# Fitting a minibinder to the helical face of an HPt domain

The binding site on this target, an HPt domain-containing protein, poses a problem of mixed chemistry. Its helices display hydrophobic side chains beside small alanine, serine and glycine residues, all bordered by charged groups. A binder must cover the nonpolar surface while accommodating the polar atoms around it.

Target sequence: MTEEDPNAGQDLPVLDDGALQDLTEEAGEEVAQKFMEEYLVMLPVRAAKIFKGLTRGDTDTTLEAIISLRASSGMAGAQRLEAYCRSLESALKHGHNPDMTAVKAVLFANIRQVVREASRRGHLPPKSHGPSGP

Starting minibinder, 88 residues: MSEEQEEKFIKRIAKHLGDEFSEETVFELVKEFVKLMKKLGIDIKEYIGKMFQYLLDYYDAVRRAIKKGLSIEEAIKEALEEIKKLIQ

Folding the sequences together gives this model.
Amino acid sequence: MTEEDPNAGQDLPVLDDGALQDLTEEAGEEVAQKFMEEYLVMLPVRAAKIFKGLTRGDTDTTLEAIISLRASSGMAGAQRLEAYCRSLESALKHGHNPDMTAVKAVLFANIRQVVREASRRGHLPPKSHGPSGP
Amino acid sequence: MSEEQEEKFIKRIAKHLGDEFSEETVFELVKEFVKLMKKLGIDIKEYIGKMFQYLLDYYDAVRRAIKKGLSIEEAIKEALEEIKKLIQ
Repeated sequence: MTEEDPNAGQDLPVLDDGALQDLTEEAGEEVAQKFMEEYLVMLPVRAAKIFKGLTRGDTDTTLEAIISLRASSGMAGAQRLEAYCRSLESALKHGHNPDMTAVKAVLFANIRQVVREASRRGHLPPKSHGPSGP
Repeated sequence: MSEEQEEKFIKRIAKHLGDEFSEETVFELVKEFVKLMKKLGIDIKEYIGKMFQYLLDYYDAVRRAIKKGLSIEEAIKEALEEIKKLIQ
């Protein structure tokens, strides 16, 4: 498995119901719902920290934010976003400097997809001005 | 949350976090975090979303302490103290 592929995960679901169902079985439906709600709230926060770390050239801070987003995305079932984070994490760990403009574009696109899909499934109310804009 | 449900949840978290440490080590890190939450009287089930975000901050603190040369036991202690202040 290569972790350097920026297109990793394109044939994966935006949100995998299996992950949410697993969490429901482990901890209950209410717990799974609260987990998803907080995950979605933190998406723009985690993304902003990644971008800030990249802008400053602070690899340690950037990796912390990426690992946090990857792990939470895995728990939430956001498999495309998780795959992208894993690819970005691998690139940074191997000393590559990803292009900030490309990272921002790809990251925001993945987040918009996750928020849109989560809204469609009833995990949060639809928003006309969410993190992805109007 | 039953003890069995808690252990499954911790194991799943460890699977997703485990990369720089073994899954076994991450499992123990998460168990220590859960112990602190229980000591503070926090209902993990009710606050899971926010507690997971604090868990991620705790994990970062452990990683930083290890990089400074602390043992795993010292790193856990330092990270738990930091998170306790952050929560309270």

All structures and binding effects described here were computed, not measured, and may be mistaken. Each trial modified the running best, initially the starting design.

## Trial 1: F9Q

F9, in the binder's helix 1, rested against target L23 and M75. Its substitution by glutamine was predicted to diminish binding. Q9 only grazed target L23 and E26, suggesting that a polar amide could not replace the ring on this hydrophobic patch.

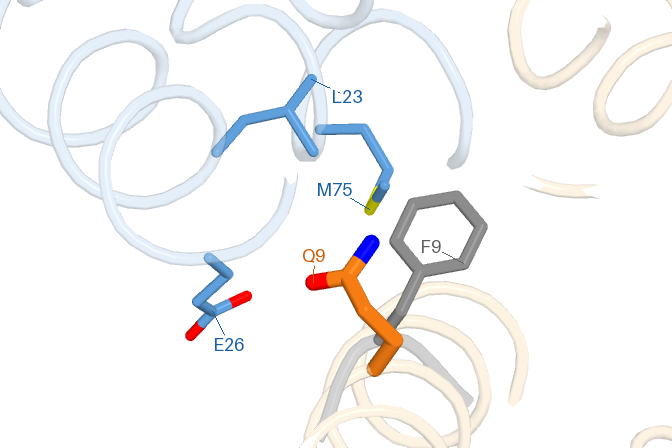
F9Q beside target L23, E26 and M75, with the old side chain gray, the new one orange and target residues blue. These views use one predicted model apiece and draw its polar contacts as dashes; the text goes by what most predictions agree on, which may be fewer bonds.

## Trial 2: K50R

In helix 3, binder K50 made marginal contact with target E38. Arginine was predicted to be neutral and was not retained. R50 packed against E38, but binder I48 lost contact with target F35, perhaps offsetting the gain.

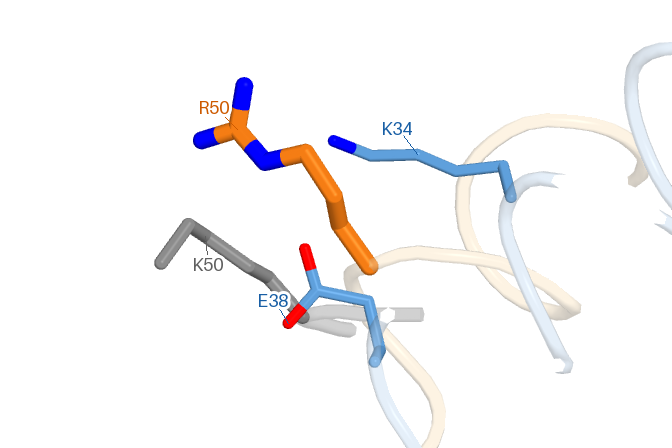
K50R with target K34 and E38.

## Trial 3: F52Y

Binder F52 lay against target F35, S72 and M75. Tyrosine was superior by the score, and this design became the running best. Y52 preserved all three contacts and added a hydrogen bond to the backbone of target A71. Its hydroxyl probably supplied a polar anchor without sacrificing aromatic packing.

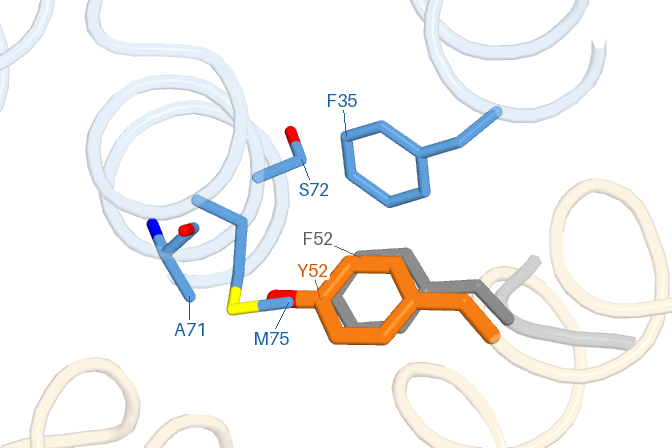
F52Y among target F35, A71, S72 and M75.

## Trial 4: K8R+R63W

Binder K8 brushed target E26, while binder R63 packed against target I67 near the like-charged K93. Together, the substitutions were predicted to be strongly deleterious. R8 remained peripheral, and W63 merely skimmed target E64. Lost I67 packing may have contributed, although neither substitution was tested alone.

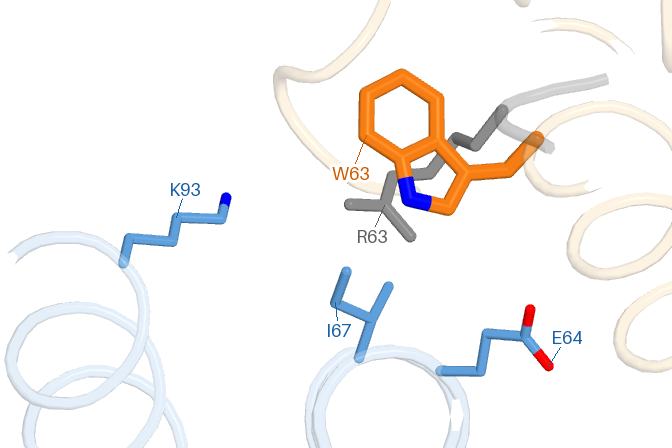
R63W with target E64, I67 and K93.

## Trial 5: R12Y+D60R

Binder R12 formed a salt bridge with target E26, hydrogen-bonded to the A19 backbone and touched M75; binder D60 lay against target E64. The pair was inferior by the score. Y12 kept the hydrogen bond and packed more broadly, while R60 bonded to target E64 and S68. Losing the E26 salt bridge and nearby helix 1 packing may have outweighed these gains.

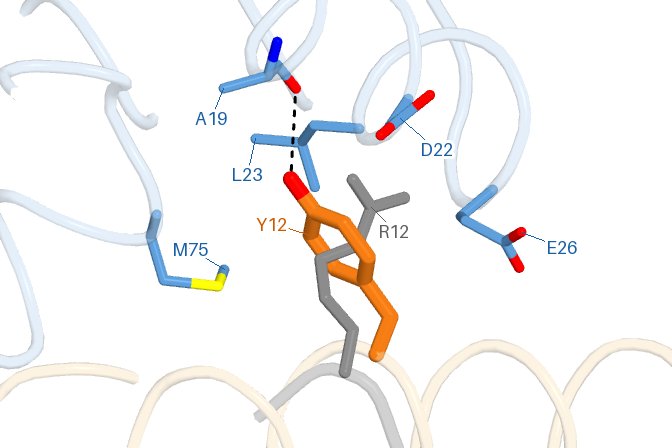
R12Y with target A19, D22, L23, E26 and M75.

## Trial 6: I13Y

Binder I13 contacted target M75. Tyrosine here was predicted to diminish binding sharply. Y13 still reached M75, but other contacts shifted: binder F9 left target L23, and binder Q53 lost its hydrogen bond to target R46. The larger ring probably disturbed the seating of the helices.

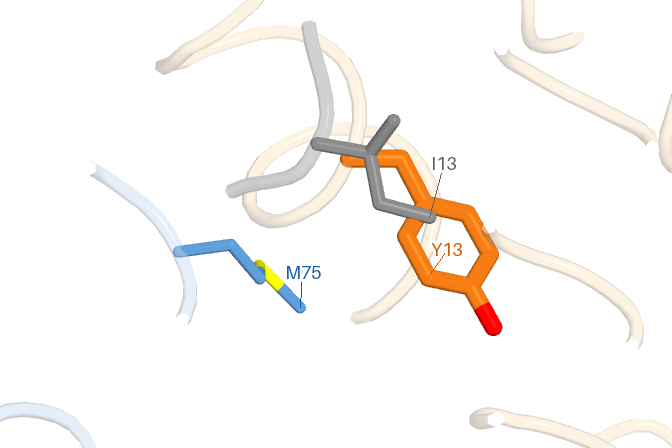
I13Y beside target M75.

## Trial 7: L17Q+G49Y

Binder L17 lightly touched target R70 and A71, as binder G49 did target K34, F35 and E38. The combination was predicted to be deleterious. Neither new side chain made substantial contact, and binder Y59 lost its packing against target I67. The added polarity and bulk apparently offered nothing in return.

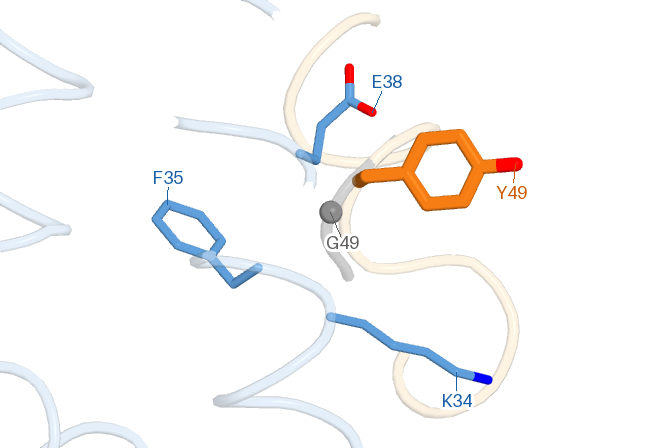
G49Y near target K34, F35 and E38.

## Trial 8: H16R

Binder H16 covered target G74 and M75, and its backbone hydrogen-bonded to target R70. By the score, arginine was far inferior. R16 kept these contacts and even added a salt bridge to target E82 and a hydrogen bond to the G74 backbone. However, binder Y59 and R63 both left target I67, suggesting that accommodating the long side chain cost packing elsewhere.

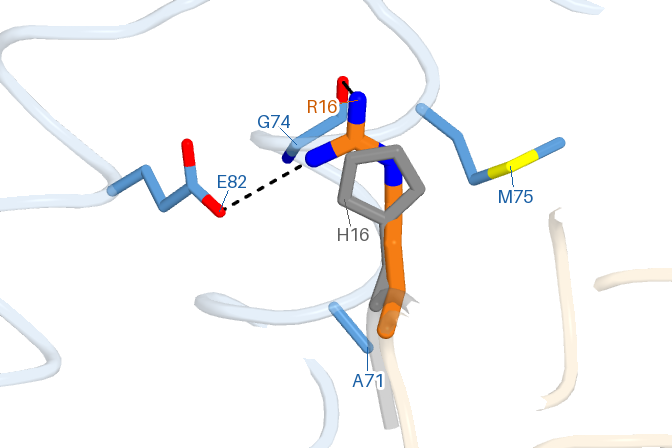
H16R with target A71, G74, M75 and E82.

## Trial 9: L56I

Binder L56 sat against target S68. Its isomer, isoleucine, was predicted to be strongly deleterious. I56 still touched S68, so the contacts did not explain the result. Branching at the beta carbon may have suited this helical position poorly.

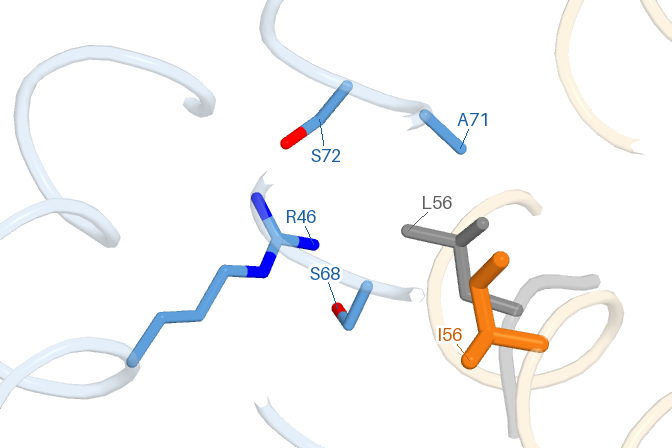
L56I with target R46, S68, A71 and S72.

## Trial 10: G18Y

G18, in a binder loop, just reached target R70. Tyrosine was predicted to diminish binding. Y18 gained no firmer contact, and binder Y59 and R63 lost their hold on target I67. The loop may have depended on glycine's conformational freedom.

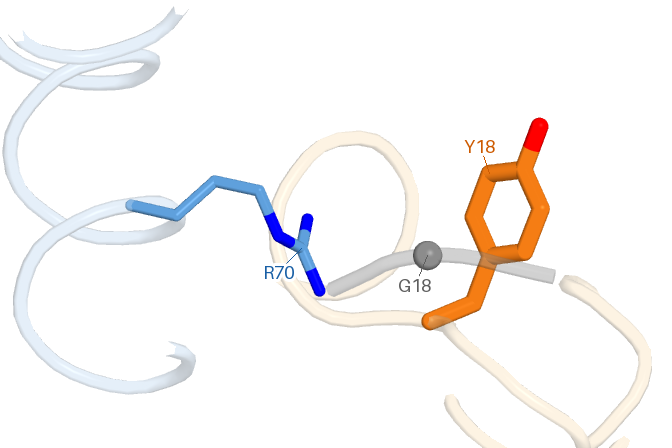
G18Y near target R70.

## Trial 11: H16N+L86E

Binder H16 contacted target R70, G74 and M75, whereas binder L86, in helix 4, had no consistent target partner. The double substitution was about level by the score and was not kept. N16 exchanged G74 packing for a hydrogen bond to the M75 backbone, and E86 stayed unengaged. Compact asparagine seemed easier to accommodate than arginine.

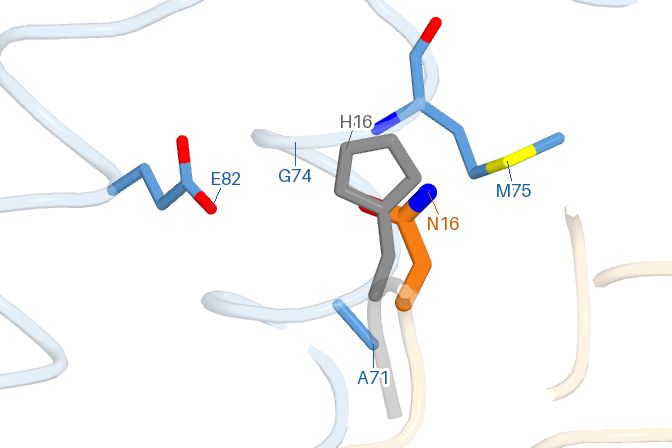
H16N with target A71, G74, M75 and E82.

## Trial 12: R12E

This substitution reversed the charge of binder R12, which contacted target A19, E26 and M75. Predicted binding diminished greatly. E12 lost the salt bridge and hydrogen bond, scarcely reaching E26 and M75. Repulsion from target D22 and E26 was a likely cause, and new salt bridges elsewhere did not compensate.

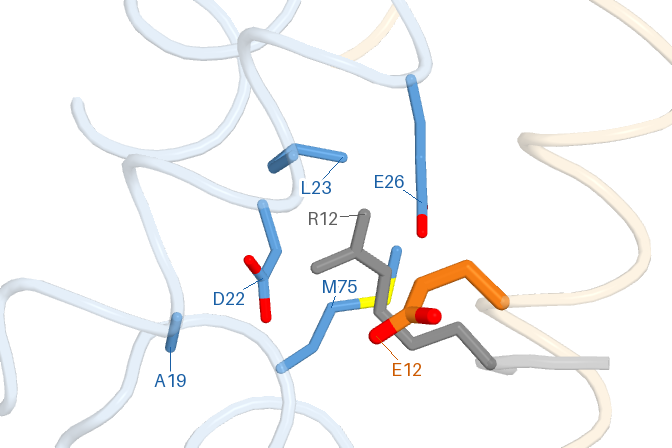
R12E with target A19, D22, L23, E26 and M75.

## Trial 13: Y52V

Binder Y52 spanned target F35, S72 and M75 and bonded to the A71 backbone. Valine was markedly inferior by the score. V52 retained only the F35 and M75 contacts, probably being too short to fill the ring's space and lacking a hydroxyl for the hydrogen bond.

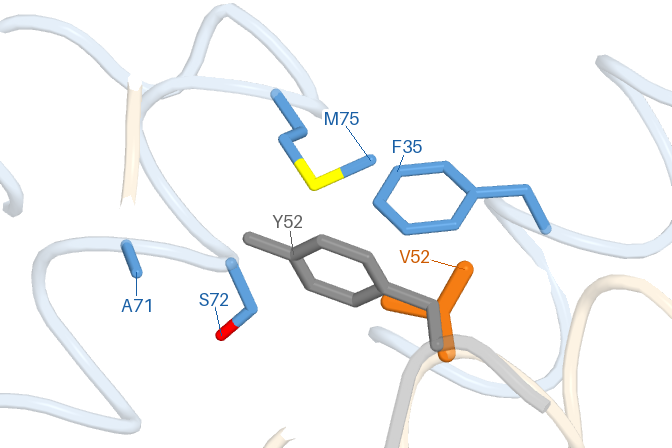
Y52V among target F35, A71, S72 and M75.

## Trial 14: L56P

Proline replaced binder L56, the neighbor of target S68. The predicted effect was severely deleterious. Although P56 touched target S68, A71 and S72, hydrogen bonds to target R46 and R70 disappeared. Proline lacks a backbone amide hydrogen and may have distorted helix 3.

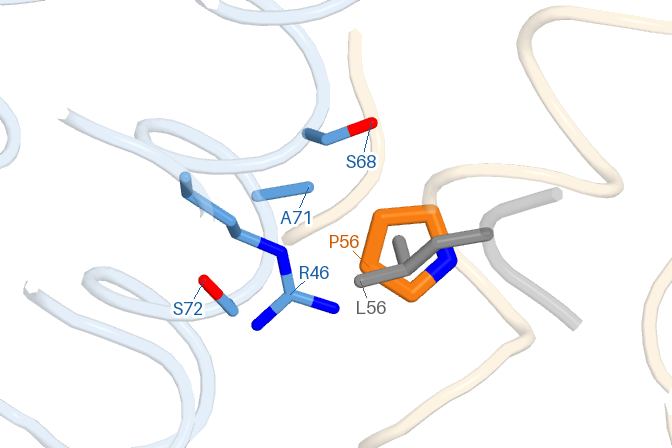
L56P with target R46, S68, A71 and S72.

## Trial 15: R64H

Binder R64 formed a salt bridge with target E64. Histidine proved inferior by the score. H64 made a hydrogen bond instead, and packing against target I67 was lost. A shorter, mostly uncharged side chain was probably a poorer partner for the carboxylate.

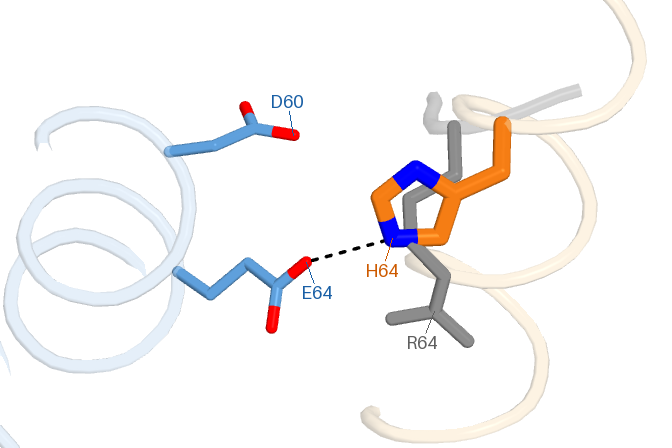
R64H with target D60 and E64.

## Trial 16: L56Y+R64Y

Tyrosines replaced binder L56 and R64, which contacted target S68 and E64, respectively. This pair was predicted to diminish binding drastically. The binder could not be placed reliably on the target, so no new contacts could be assigned. Crowding at position 56 and lost charge at 64 were both plausible causes.

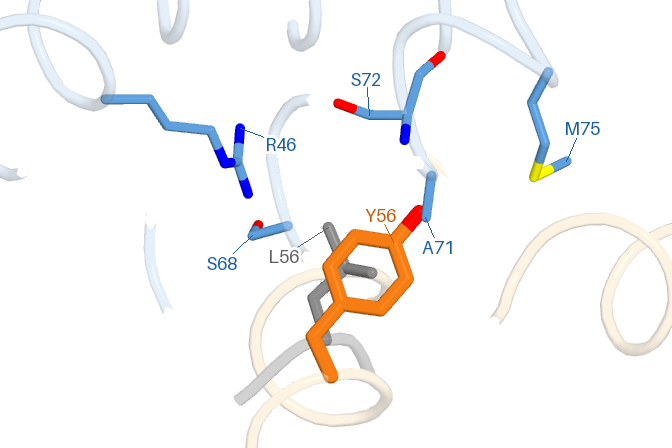
L56Y with target R46, S68, A71, S72 and M75.

## Trial 17: G18E+Q53Y

Binder G18 grazed target R70, while binder Q53 touched target M42 and hydrogen-bonded to R46. The substitutions were jointly predicted to be deleterious. E18 gained a backbone hydrogen bond to R70, and Y53 packed against M42 and R46 without hydrogen bonding. Target I67 contacts vanished, as with G18Y, so either position could have been responsible.

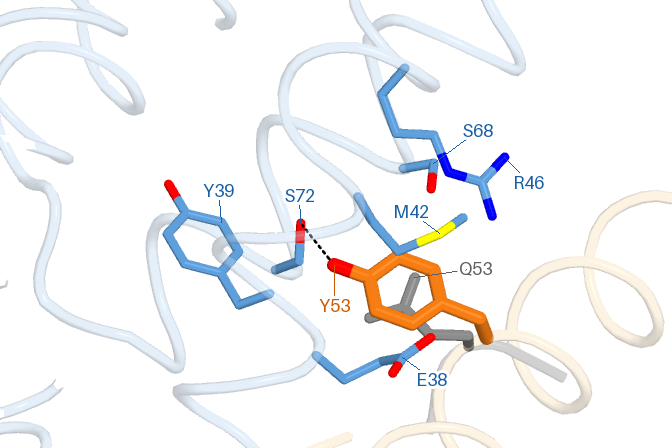
Q53Y with nearby target residues, including E38, M42 and R46.

## Trial 18: K45G+D60N

Binder loop residue K45 brushed target A27 and V31, and binder D60 sat against the like-charged target E64. The pair was predicted to boost binding greatly and joined F52Y in the running best. N60 hydrogen-bonded to target S68 and the E64 backbone, while G45 only skimmed V31. The neutral amide plausibly relieved repulsion, and glycine may have relaxed the loop, but their contributions were not separated.

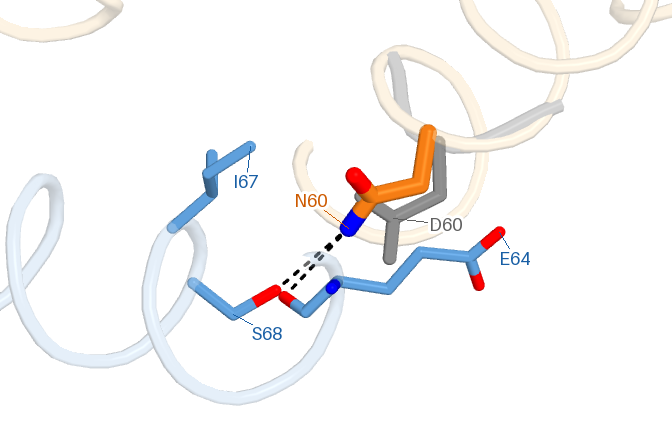
D60N with target E64, I67 and S68.

## Trial 19: Y52L+L56T

Binder Y52 engaged target F35, A71, S72 and M75, and binder L56 touched target S68. The double variant was far inferior by the score. Both new residues kept their packing partners, but L52 could not hydrogen-bond to A71, and binder N60 lost its bond to S68. Removing the hydroxyl at 52 and introducing beta branching at 56 may both have hurt.

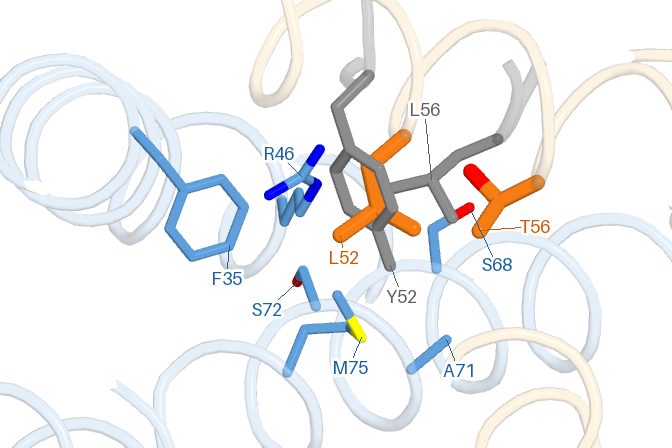
Y52L+L56T with target F35, R46, S68, A71, S72 and M75.

## The final design and what the target favors

The overall best design carried K45G+F52Y+D60N and was far superior to the start by the score.

Final sequence: MSEEQEEKFIKRIAKHLGDEFSEETVFELVKEFVKLMKKLGIDIGEYIGKMYQYLLDYYNAVRRAIKKGLSIEEAIKEALEEIKKLIQ

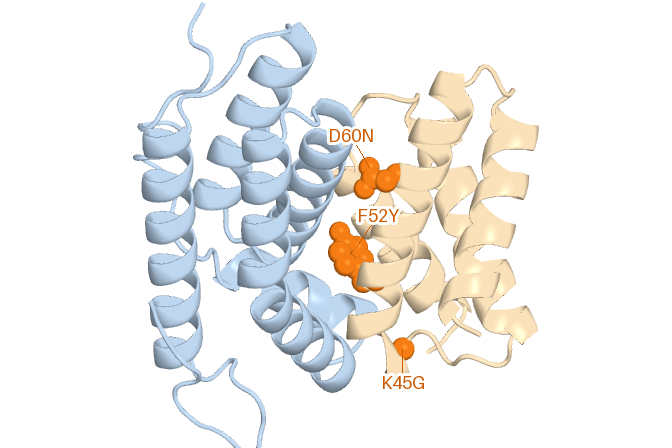
The final complex, with the target pale blue, the binder pale orange and the substitutions K45G+F52Y+D60N as orange spheres.

The predictions favored an interface carried by binder helices 1 and 3. At its center, tyrosine at 52 packed against target F35, S72 and M75 while bonding to the A71 backbone, and leucine at 56 met target S68. Helix 1 was best served by hydrophobic F9 and I13 over target L23 and M75, with a modest-sized polar residue at 16.

Around this core, the favored design placed arginine at 12 opposite target D22 and E26, arginine at 64 opposite target E64, and glutamine at 53 beside target R46. Neutral asparagine at 60 was favored in combination with glycine at 45. Packing of binder Y59 and R63 against target I67 appeared worth preserving, as did glycine at binder position 18.

The predictions argued against negative charge at binder position 12, extra bulk at 13, arginine at 16, aliphatic replacements at 52, and beta branching or proline at 56. New contacts offered little when established ones were lost in exchange.